Sequence edits in a nanobody modeled against holo-[acyl-carrier-protein] synthase

The starting design was a 121-residue nanobody, modeled with all three complementarity-determining regions (CDRs) against a largely helical surface of holo-[acyl-carrier-protein] synthase from Gammaproteobacteria. All structures and outcomes were computed, and none was confirmed by experiment.

Target sequence: MIAGIGTDIASIARFKKILERRSDTFARRILTDSELSIFQSHPQQAAWLAKRFAAKEAASKALGTGIGKVSFQHLETFSDELGAPHMRFLGYALELQTERGIKAIHLSLSDEIEHALAFVVLEC

Starting design: EVQLVESGGGLVQAGGSLRLSCAASGFTSNILEIDWYRQAPGKQRVVVASIDRDGSTEYSNSVKGRFTISRDNAKNTVYLQMNSLKPEDTAVYYCAALDVGRTSLDIGDYWGQGTQVTVSS

Structure prediction before any mutation:
Amino acid sequence: MIAGIGTDIASIARFKKILERRSDTFARRILTDSELSIFQSHPQQAAWLAKRFAAKEAASKALGTGIGKVSFQHLETFSDELGAPHMRFLGYALELQTERGIKAIHLSLSDEIEHALAFVVLEC
Amino acid sequence: EVQLVESGGGLVQAGGSLRLSCAASGFTSNILEIDWYRQAPGKQRVVVASIDRDGSTEYSNSVKGRFTISRDNAKNTVYLQMNSLKPEDTAVYYCAALDVGRTSLDIGDYWGQGTQVTVSS
């Protein structure tokens, strides 16, 4: 049964400009420590970050909360051995997952030259 | 329109103090963070202090223990209290904000015009 669905779209060029103007504070606010270590050595940082930002925004919409009490740090992405993206909930997002009986978090990412896209489906 | 206006800069002797203010207006969504950057003559712009929406703060090693960032949500204003100032703190200080919109297309990166701080020996 579907407990929630969310989608988000991000501008890769906008993320590239932000990364050029700032120290790593932006990435550190969005990414967990595990994600940040991958980001720091990634060959396409702007696209990678835009996809993860979109993924976390989509997850917050699927929860119906938006980003706030559910923070970017609560919505951790990771990759499996085949490179497929996944998400786990931490902190307050994990509390909501438990309260609502959410059994699976499904994540799909896509991008083109200018945009990154994320879909999240929550299964209970 | 989002605006960031810095004030409080000036000339001060080494060992002195200044308090910078950053007045923010026109934000339509949640501010992810507000930062103070500085740019010394001939140098790159660097972050010195940050505060997020939960009040969590970070400082560069060069200012830790001397500078304090704080936020007054009622006035939508961020402060930088600068104590024990040194000549190497001489720079243009910029207030910057990241505003998270309802979608990732709305994320905004805003900067003030800067305020000069000069610390004399």

Numbering is sequential along each chain and follows no antibody scheme. In CDR3, S104 and L105 lay along the target strand from D8 to S11, while L98, V100 and I107 covered a hydrophobic patch formed by target F15, I18, F26 and F53. Binder E33, D35, D52, E58 and D109 formed salt bridges with a group of target arginines, R22, R28 and R29. This design served as the first lead.

The first edit was N to L at position 30 in CDR1, where the asparagine grazed target I67. Against the current lead, it was predicted to leave binding about unchanged. Leucine rested more fully on I67, apparently to little benefit, and was not retained.

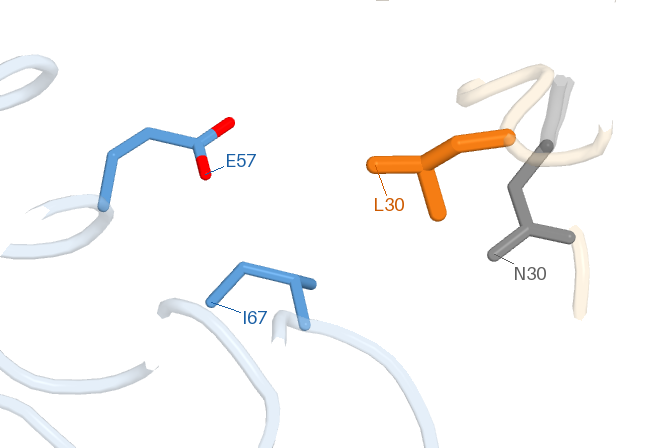
N to L at position 30 with target E57 and I67, showing the old side chain in gray, the new in orange and target residues in blue. The close-ups each come from a single predicted structure, whose polar contacts are dashed; the text counts only contacts that most of the models share.

The next design carried D to S at position 109 in CDR3, whose aspartate touched target I18 and formed a salt bridge with R22. Predicted binding strength seemed lower than for the current lead. The variant could not be placed reliably, but losing the charge pair was a plausible cause. D109 stayed.

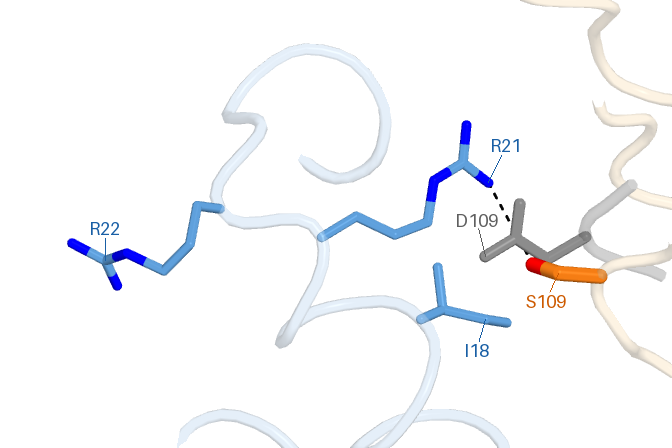
D to S at position 109, with target I18, R21 and R22.

D to G at position 54 replaced a CDR2 residue with no consistent target contact. As modeled, the edit appeared to enhance binding, and this design became the current lead. Glycine only brushed target G68, so the gain may have come from backbone freedom or removal of the charge.

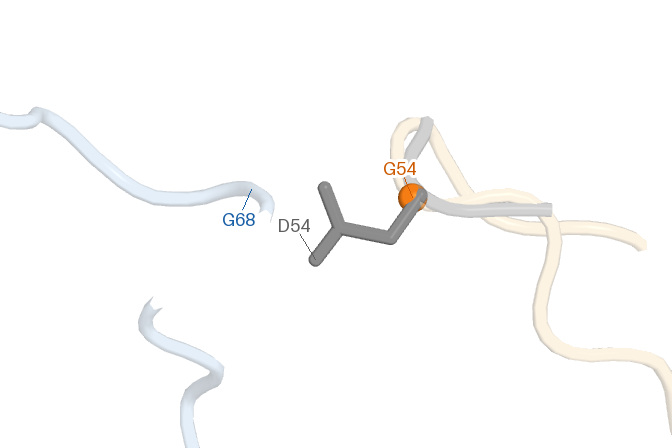
D to G at position 54 near target G68, with the old binder laid onto the new pose.

One design combined L to N at position 32, R to A at position 53 and D to K at position 109. Binder L32 lay against target F53 and F72, binder R53 grazed target I67, and D109 paired with target R22. The combination was predicted to make a far poorer binder than the current lead and was dropped. No dependable pose emerged. A polar group among aromatic rings and a lysine facing arginine were both plausible liabilities.

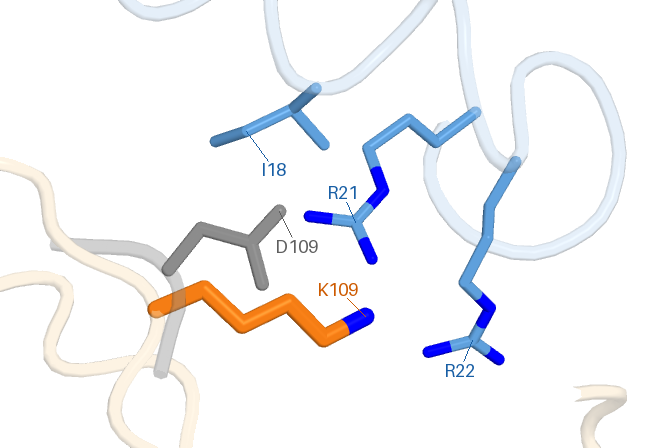
D to K at position 109, with target I18, R21 and R22.

L to I at position 105 altered a CDR3 residue touching target I9, A10, S11 and H115. Computed binding seemed level with the current lead, and leucine stayed. Isoleucine gave up A10 and S11 but preserved the backbone hydrogen bonds to I9 and R14, suggesting that exact side-chain shape was secondary here.

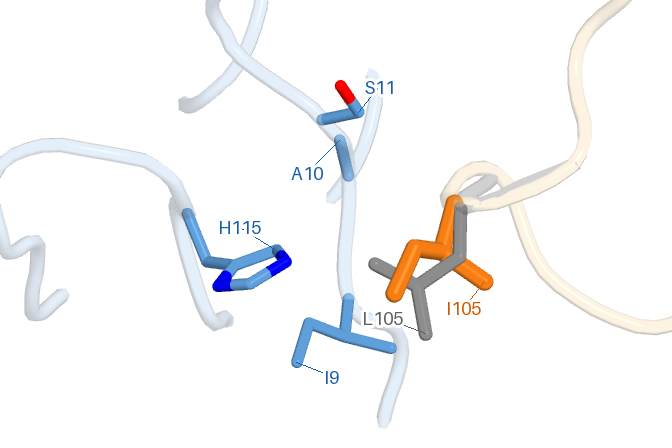
L to I at position 105, with target I9, A10, S11 and H115.

E to D at position 58 shortened a CDR2 side chain paired with target R28. In the model, it appeared to leave binding essentially unaffected and was not adopted. Aspartate found no lasting partner, implying that this salt bridge contributed little.

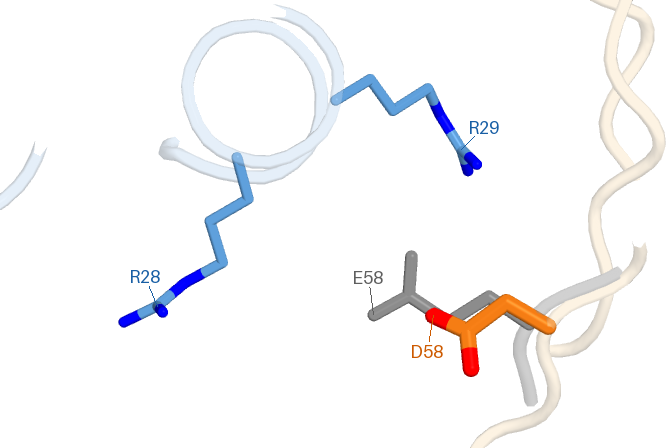
E to D at position 58, with target R28 and R29.

Next came D to Y at position 35, E to Q at position 58 and A to Q at position 96. The two acids had paired with target R22 and R28, respectively, and the alanine had grazed R22. Binding was predicted to be far poorer than for the current lead, which stood. The pose was uncertain, although lost charge and added bulk around R22 may have contributed.

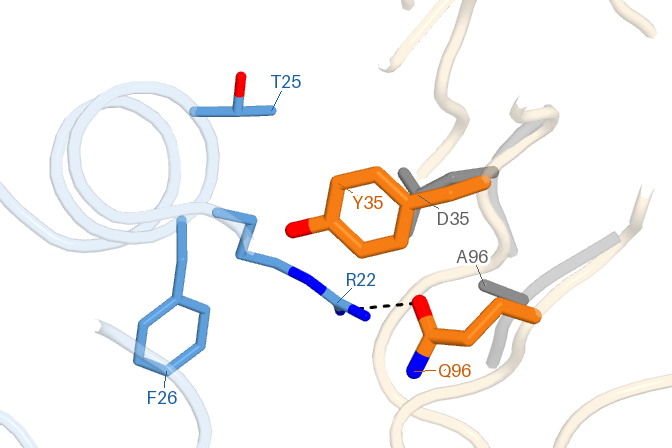
D to Y at position 35 and A to Q at position 96, with target R22, T25 and F26.

I to E at position 107 changed a CDR3 residue nestled among target R14, F15, I18 and F26. Expected binding strength was far lower, and isoleucine stayed. No reliable pose was obtained, probably because a carboxylate is costly to bury among hydrophobic side chains.

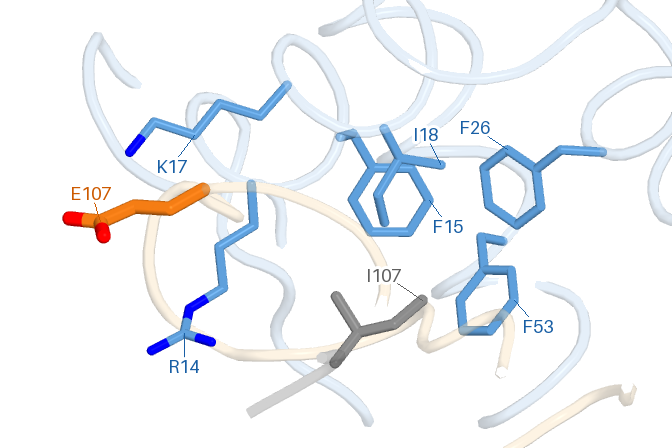
I to E at position 107, with the variant laid onto the earlier pose beside target R14, F15, K17, I18, F26 and F53.

E to M at position 33 replaced a CDR1 glutamate that bridged target R22 and R29. As modeled, it appeared to enhance binding greatly, and the design became the current lead. Methionine lay along R29, which gained hydrogen bonds from binder S50 and the S56 backbone, as well as contact with E58. A close approach of like charges, binder R45 and target R21, also disappeared. A flexible, neutral side chain may have relieved crowding among the binder's acids and let CDR2 settle around R29.

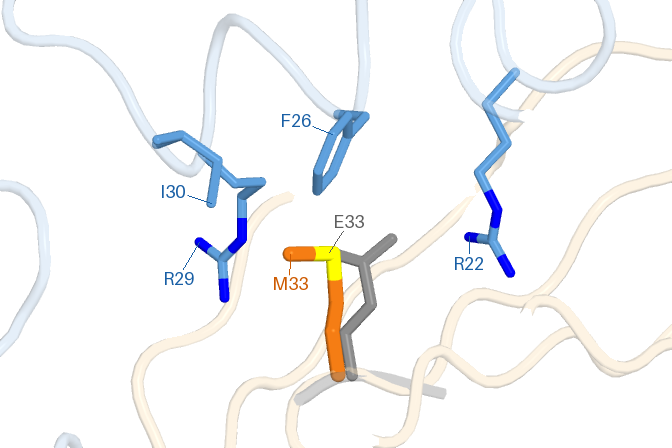
E to M at position 33, with target R22, F26, R29 and I30.

Another design joined R to I at position 53, L to Q at position 98 and D to Q at position 109. The arginine had hydrogen-bonded to the backbone of target I67, the leucine had touched target I18, R22 and F26, and the aspartate had paired with target R21 and R22. The set was predicted to yield a far poorer binder and was discarded. Without a trustworthy pose, the likely losses of hydrogen bonding, hydrophobic contact and charge pairing could not be weighed.

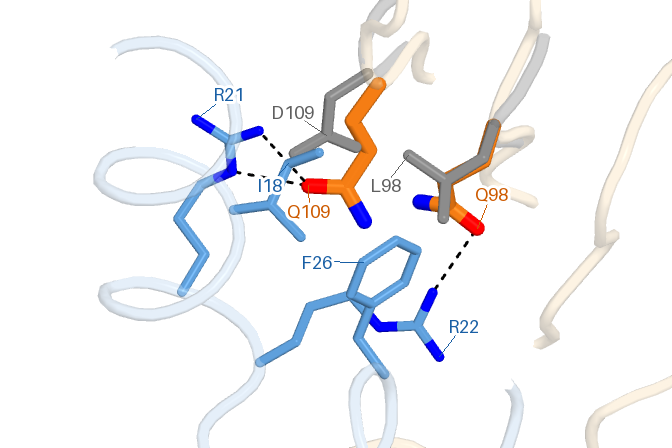
L to Q at position 98 and D to Q at position 109, with target I18, R21, R22 and F26.

V to L at position 100 enlarged a CDR3 residue resting on target F53. Modeled binding seemed weaker than for the current lead, so valine stayed. Leucine still reached F53, but binder L32, R102 and T103 lost contacts with target I67, K61 and I9, respectively, as though the extra bulk had displaced the loops.

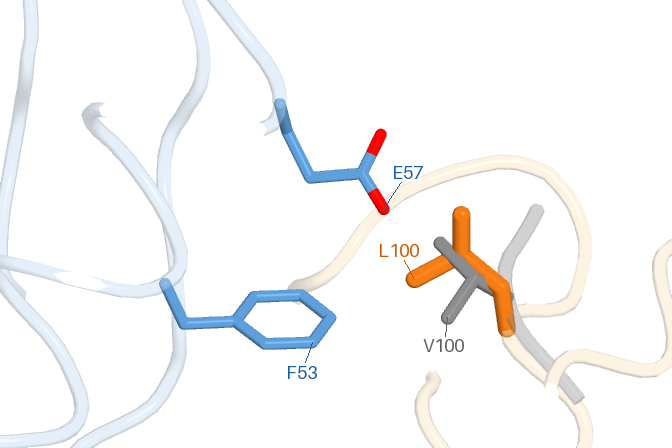
V to L at position 100, with target F53 and E57.

S to D at position 104 changed a CDR3 serine that hydrogen-bonded to target D8 and I9 and touched A10 and F53. In the model, it appeared to impair binding severely and was rejected. Aspartate held no stable contact, consistent with repulsion from D8 and poor fit in a small space.

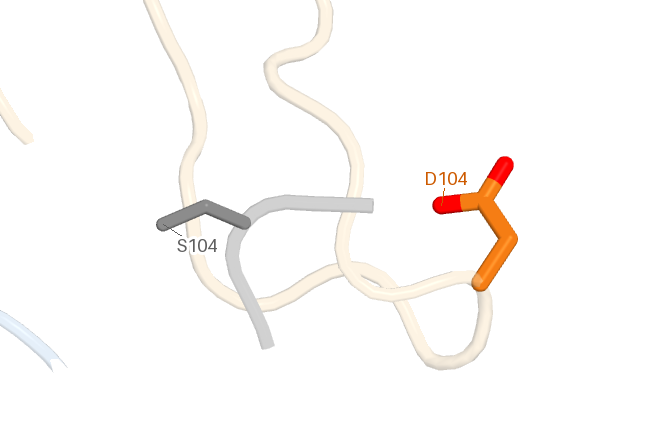
S to D at position 104, with the old binder laid onto the new pose and no target residue close enough to draw.

D to E at position 52 lengthened a CDR2 acid paired with target R29. Against the current lead, it was predicted to leave binding much the same, and aspartate stayed. Glutamate only skimmed R29, whose other partners may have made this salt bridge dispensable.

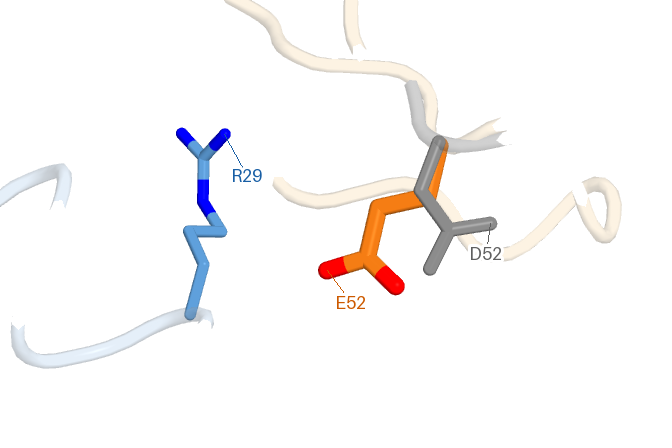
D to E at position 52, with target R29.

M to E at position 33 was then combined with E to K at position 58 and D to Y at position 99. Binder M33 touched target R29, E58 now formed a salt bridge with it, and D99 had no regular partner. Predicted binding was far weaker than for the current lead, which was kept. E33 paired with R29, K58 and Y99 made no lasting contact, and binder S50 lost its hydrogen bond. Undoing the favorable methionine edit probably contributed, as may placing lysine near arginine.

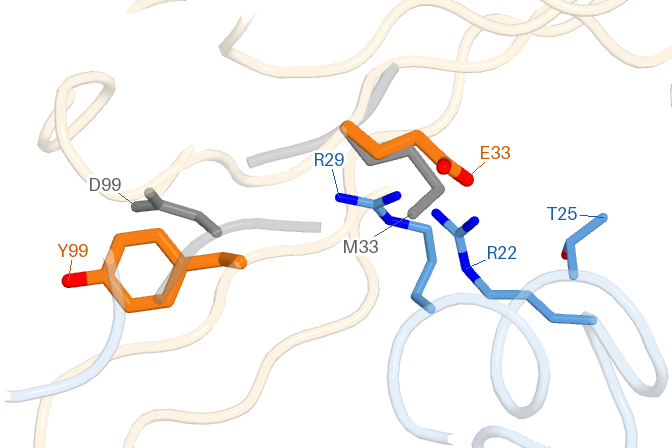
M to E at position 33 and D to Y at position 99 near target R22, T25 and R29, with the old binder laid onto the new pose.

A further design carried M to D at position 33, S to W at position 56 and L to E at position 98. The methionine and serine had engaged target R29, and the leucine target I18, R22 and F26. As modeled, these edits appeared to impair binding greatly, and none was kept. D33 and E98 formed salt bridges with R29 and R22, respectively, but W56 found no steady partner and binder L32 lost target F53, I67 and F72. New charge pairs apparently could not replace hydrophobic contact.

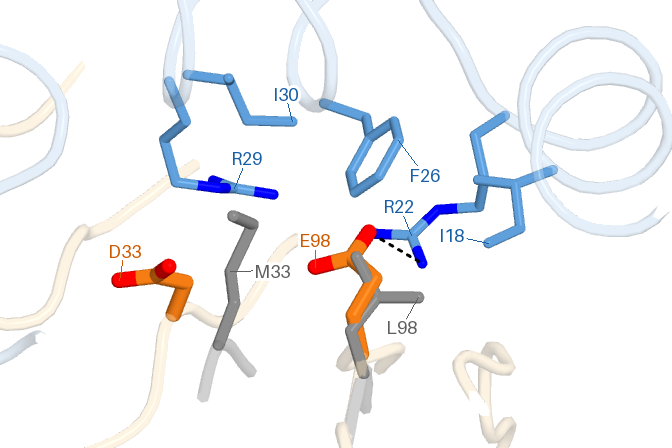
L to E at position 98 and M to D at position 33, with target I18, R22, F26, R29 and I30.

A to Y at position 96 altered the base of CDR3, where alanine lightly touched target R22. It was predicted to produce a far poorer binder, and alanine stayed. Tyrosine pressed against R22, but binder L32 lost target I67, and D52 and S56 each lost a contact with target R29. The ring may have wedged the surfaces apart.

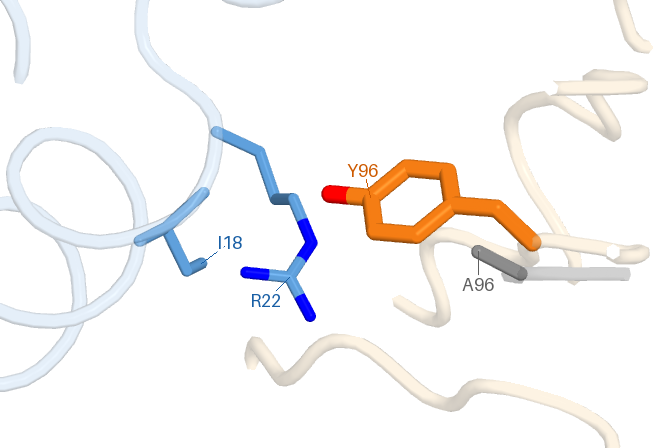
A to Y at position 96, with target I18 and R22.

T to I at position 28 and N to G at position 30, both in CDR1, accompanied D to F at position 106 in CDR3. Neither CDR1 residue contacted the target consistently, and the aspartate grazed target R14. Computed binding seemed stronger than for the current lead, and all three edits were carried forward. F106 lay against R14, while I28 and G30 remained unengaged and binder A97 and L105 each lost a backbone hydrogen bond. Aromatic rings associate favorably with arginine, a plausible explanation, although no design isolated that edit.

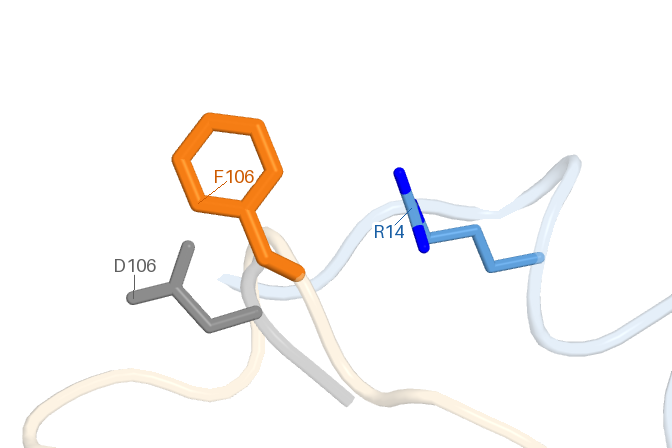
D to F at position 106, with target R14.

E to Y at position 58 replaced the glutamate that lay against target R29 and paired with its charge. In the model, it appeared to impair binding and was not adopted. Tyrosine made only glancing contact with R29. Since aspartate had earlier been tolerated without a salt bridge, the cost may have reflected added bulk, lost negative charge or this position's newer role at R29.

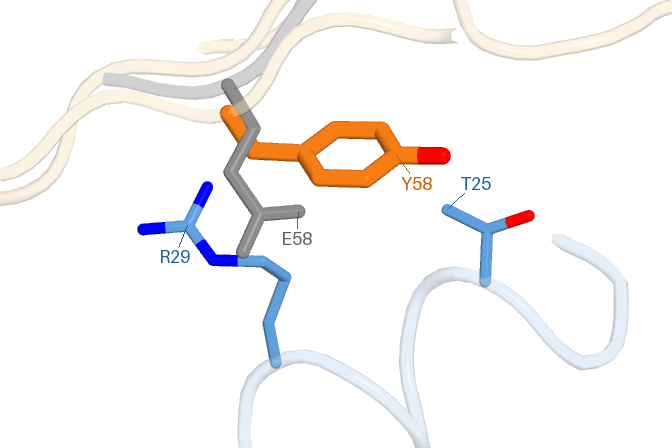
E to Y at position 58, with target T25 and R29.

The best design overall carried T to I at position 28, N to G at position 30, E to M at position 33, D to G at position 54 and D to F at position 106. It was predicted to bind far better than the starting design, and its interface was modeled with confidence.

Final design: EVQLVESGGGLVQAGGSLRLSCAASGFISGILMIDWYRQAPGKQRVVVASIDRGGSTEYSNSVKGRFTISRDNAKNTVYLQMNSLKPEDTAVYYCAALDVGRTSLFIGDYWGQGTQVTVSS

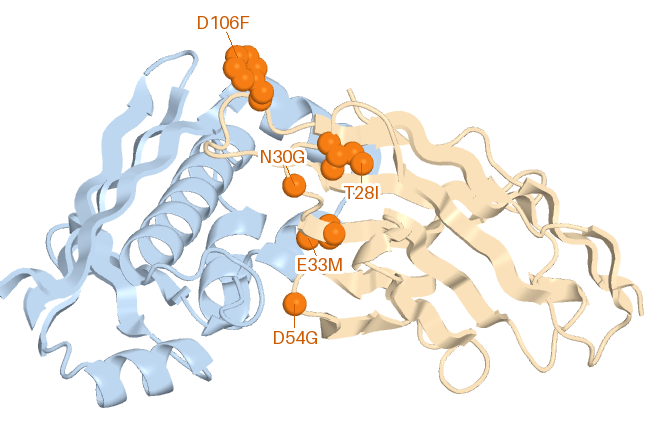
The final complex, with the target in pale blue, the binder in pale orange and side chains that differ from the start as orange spheres.

For this target, the predictions favored a binder with a small hydrogen-bonding S104 against the strand at target D8 and I9, and with hydrophobic L32, L98 and I107 over the neighboring nonpolar patch. Around the target's arginines, they favored an acid at position 109, probably acids at 35 and 58, and neutral methionine over glutamate at 33. Glycine suited position 54, and an aromatic ring at 106 possibly helped, while conservative edits at 52 and 105 were tolerated. The predictions argued against acids at 104 and 107, added bulk at 96 and 100, and, on evidence from combined edits only, polar replacements at 32 and 98.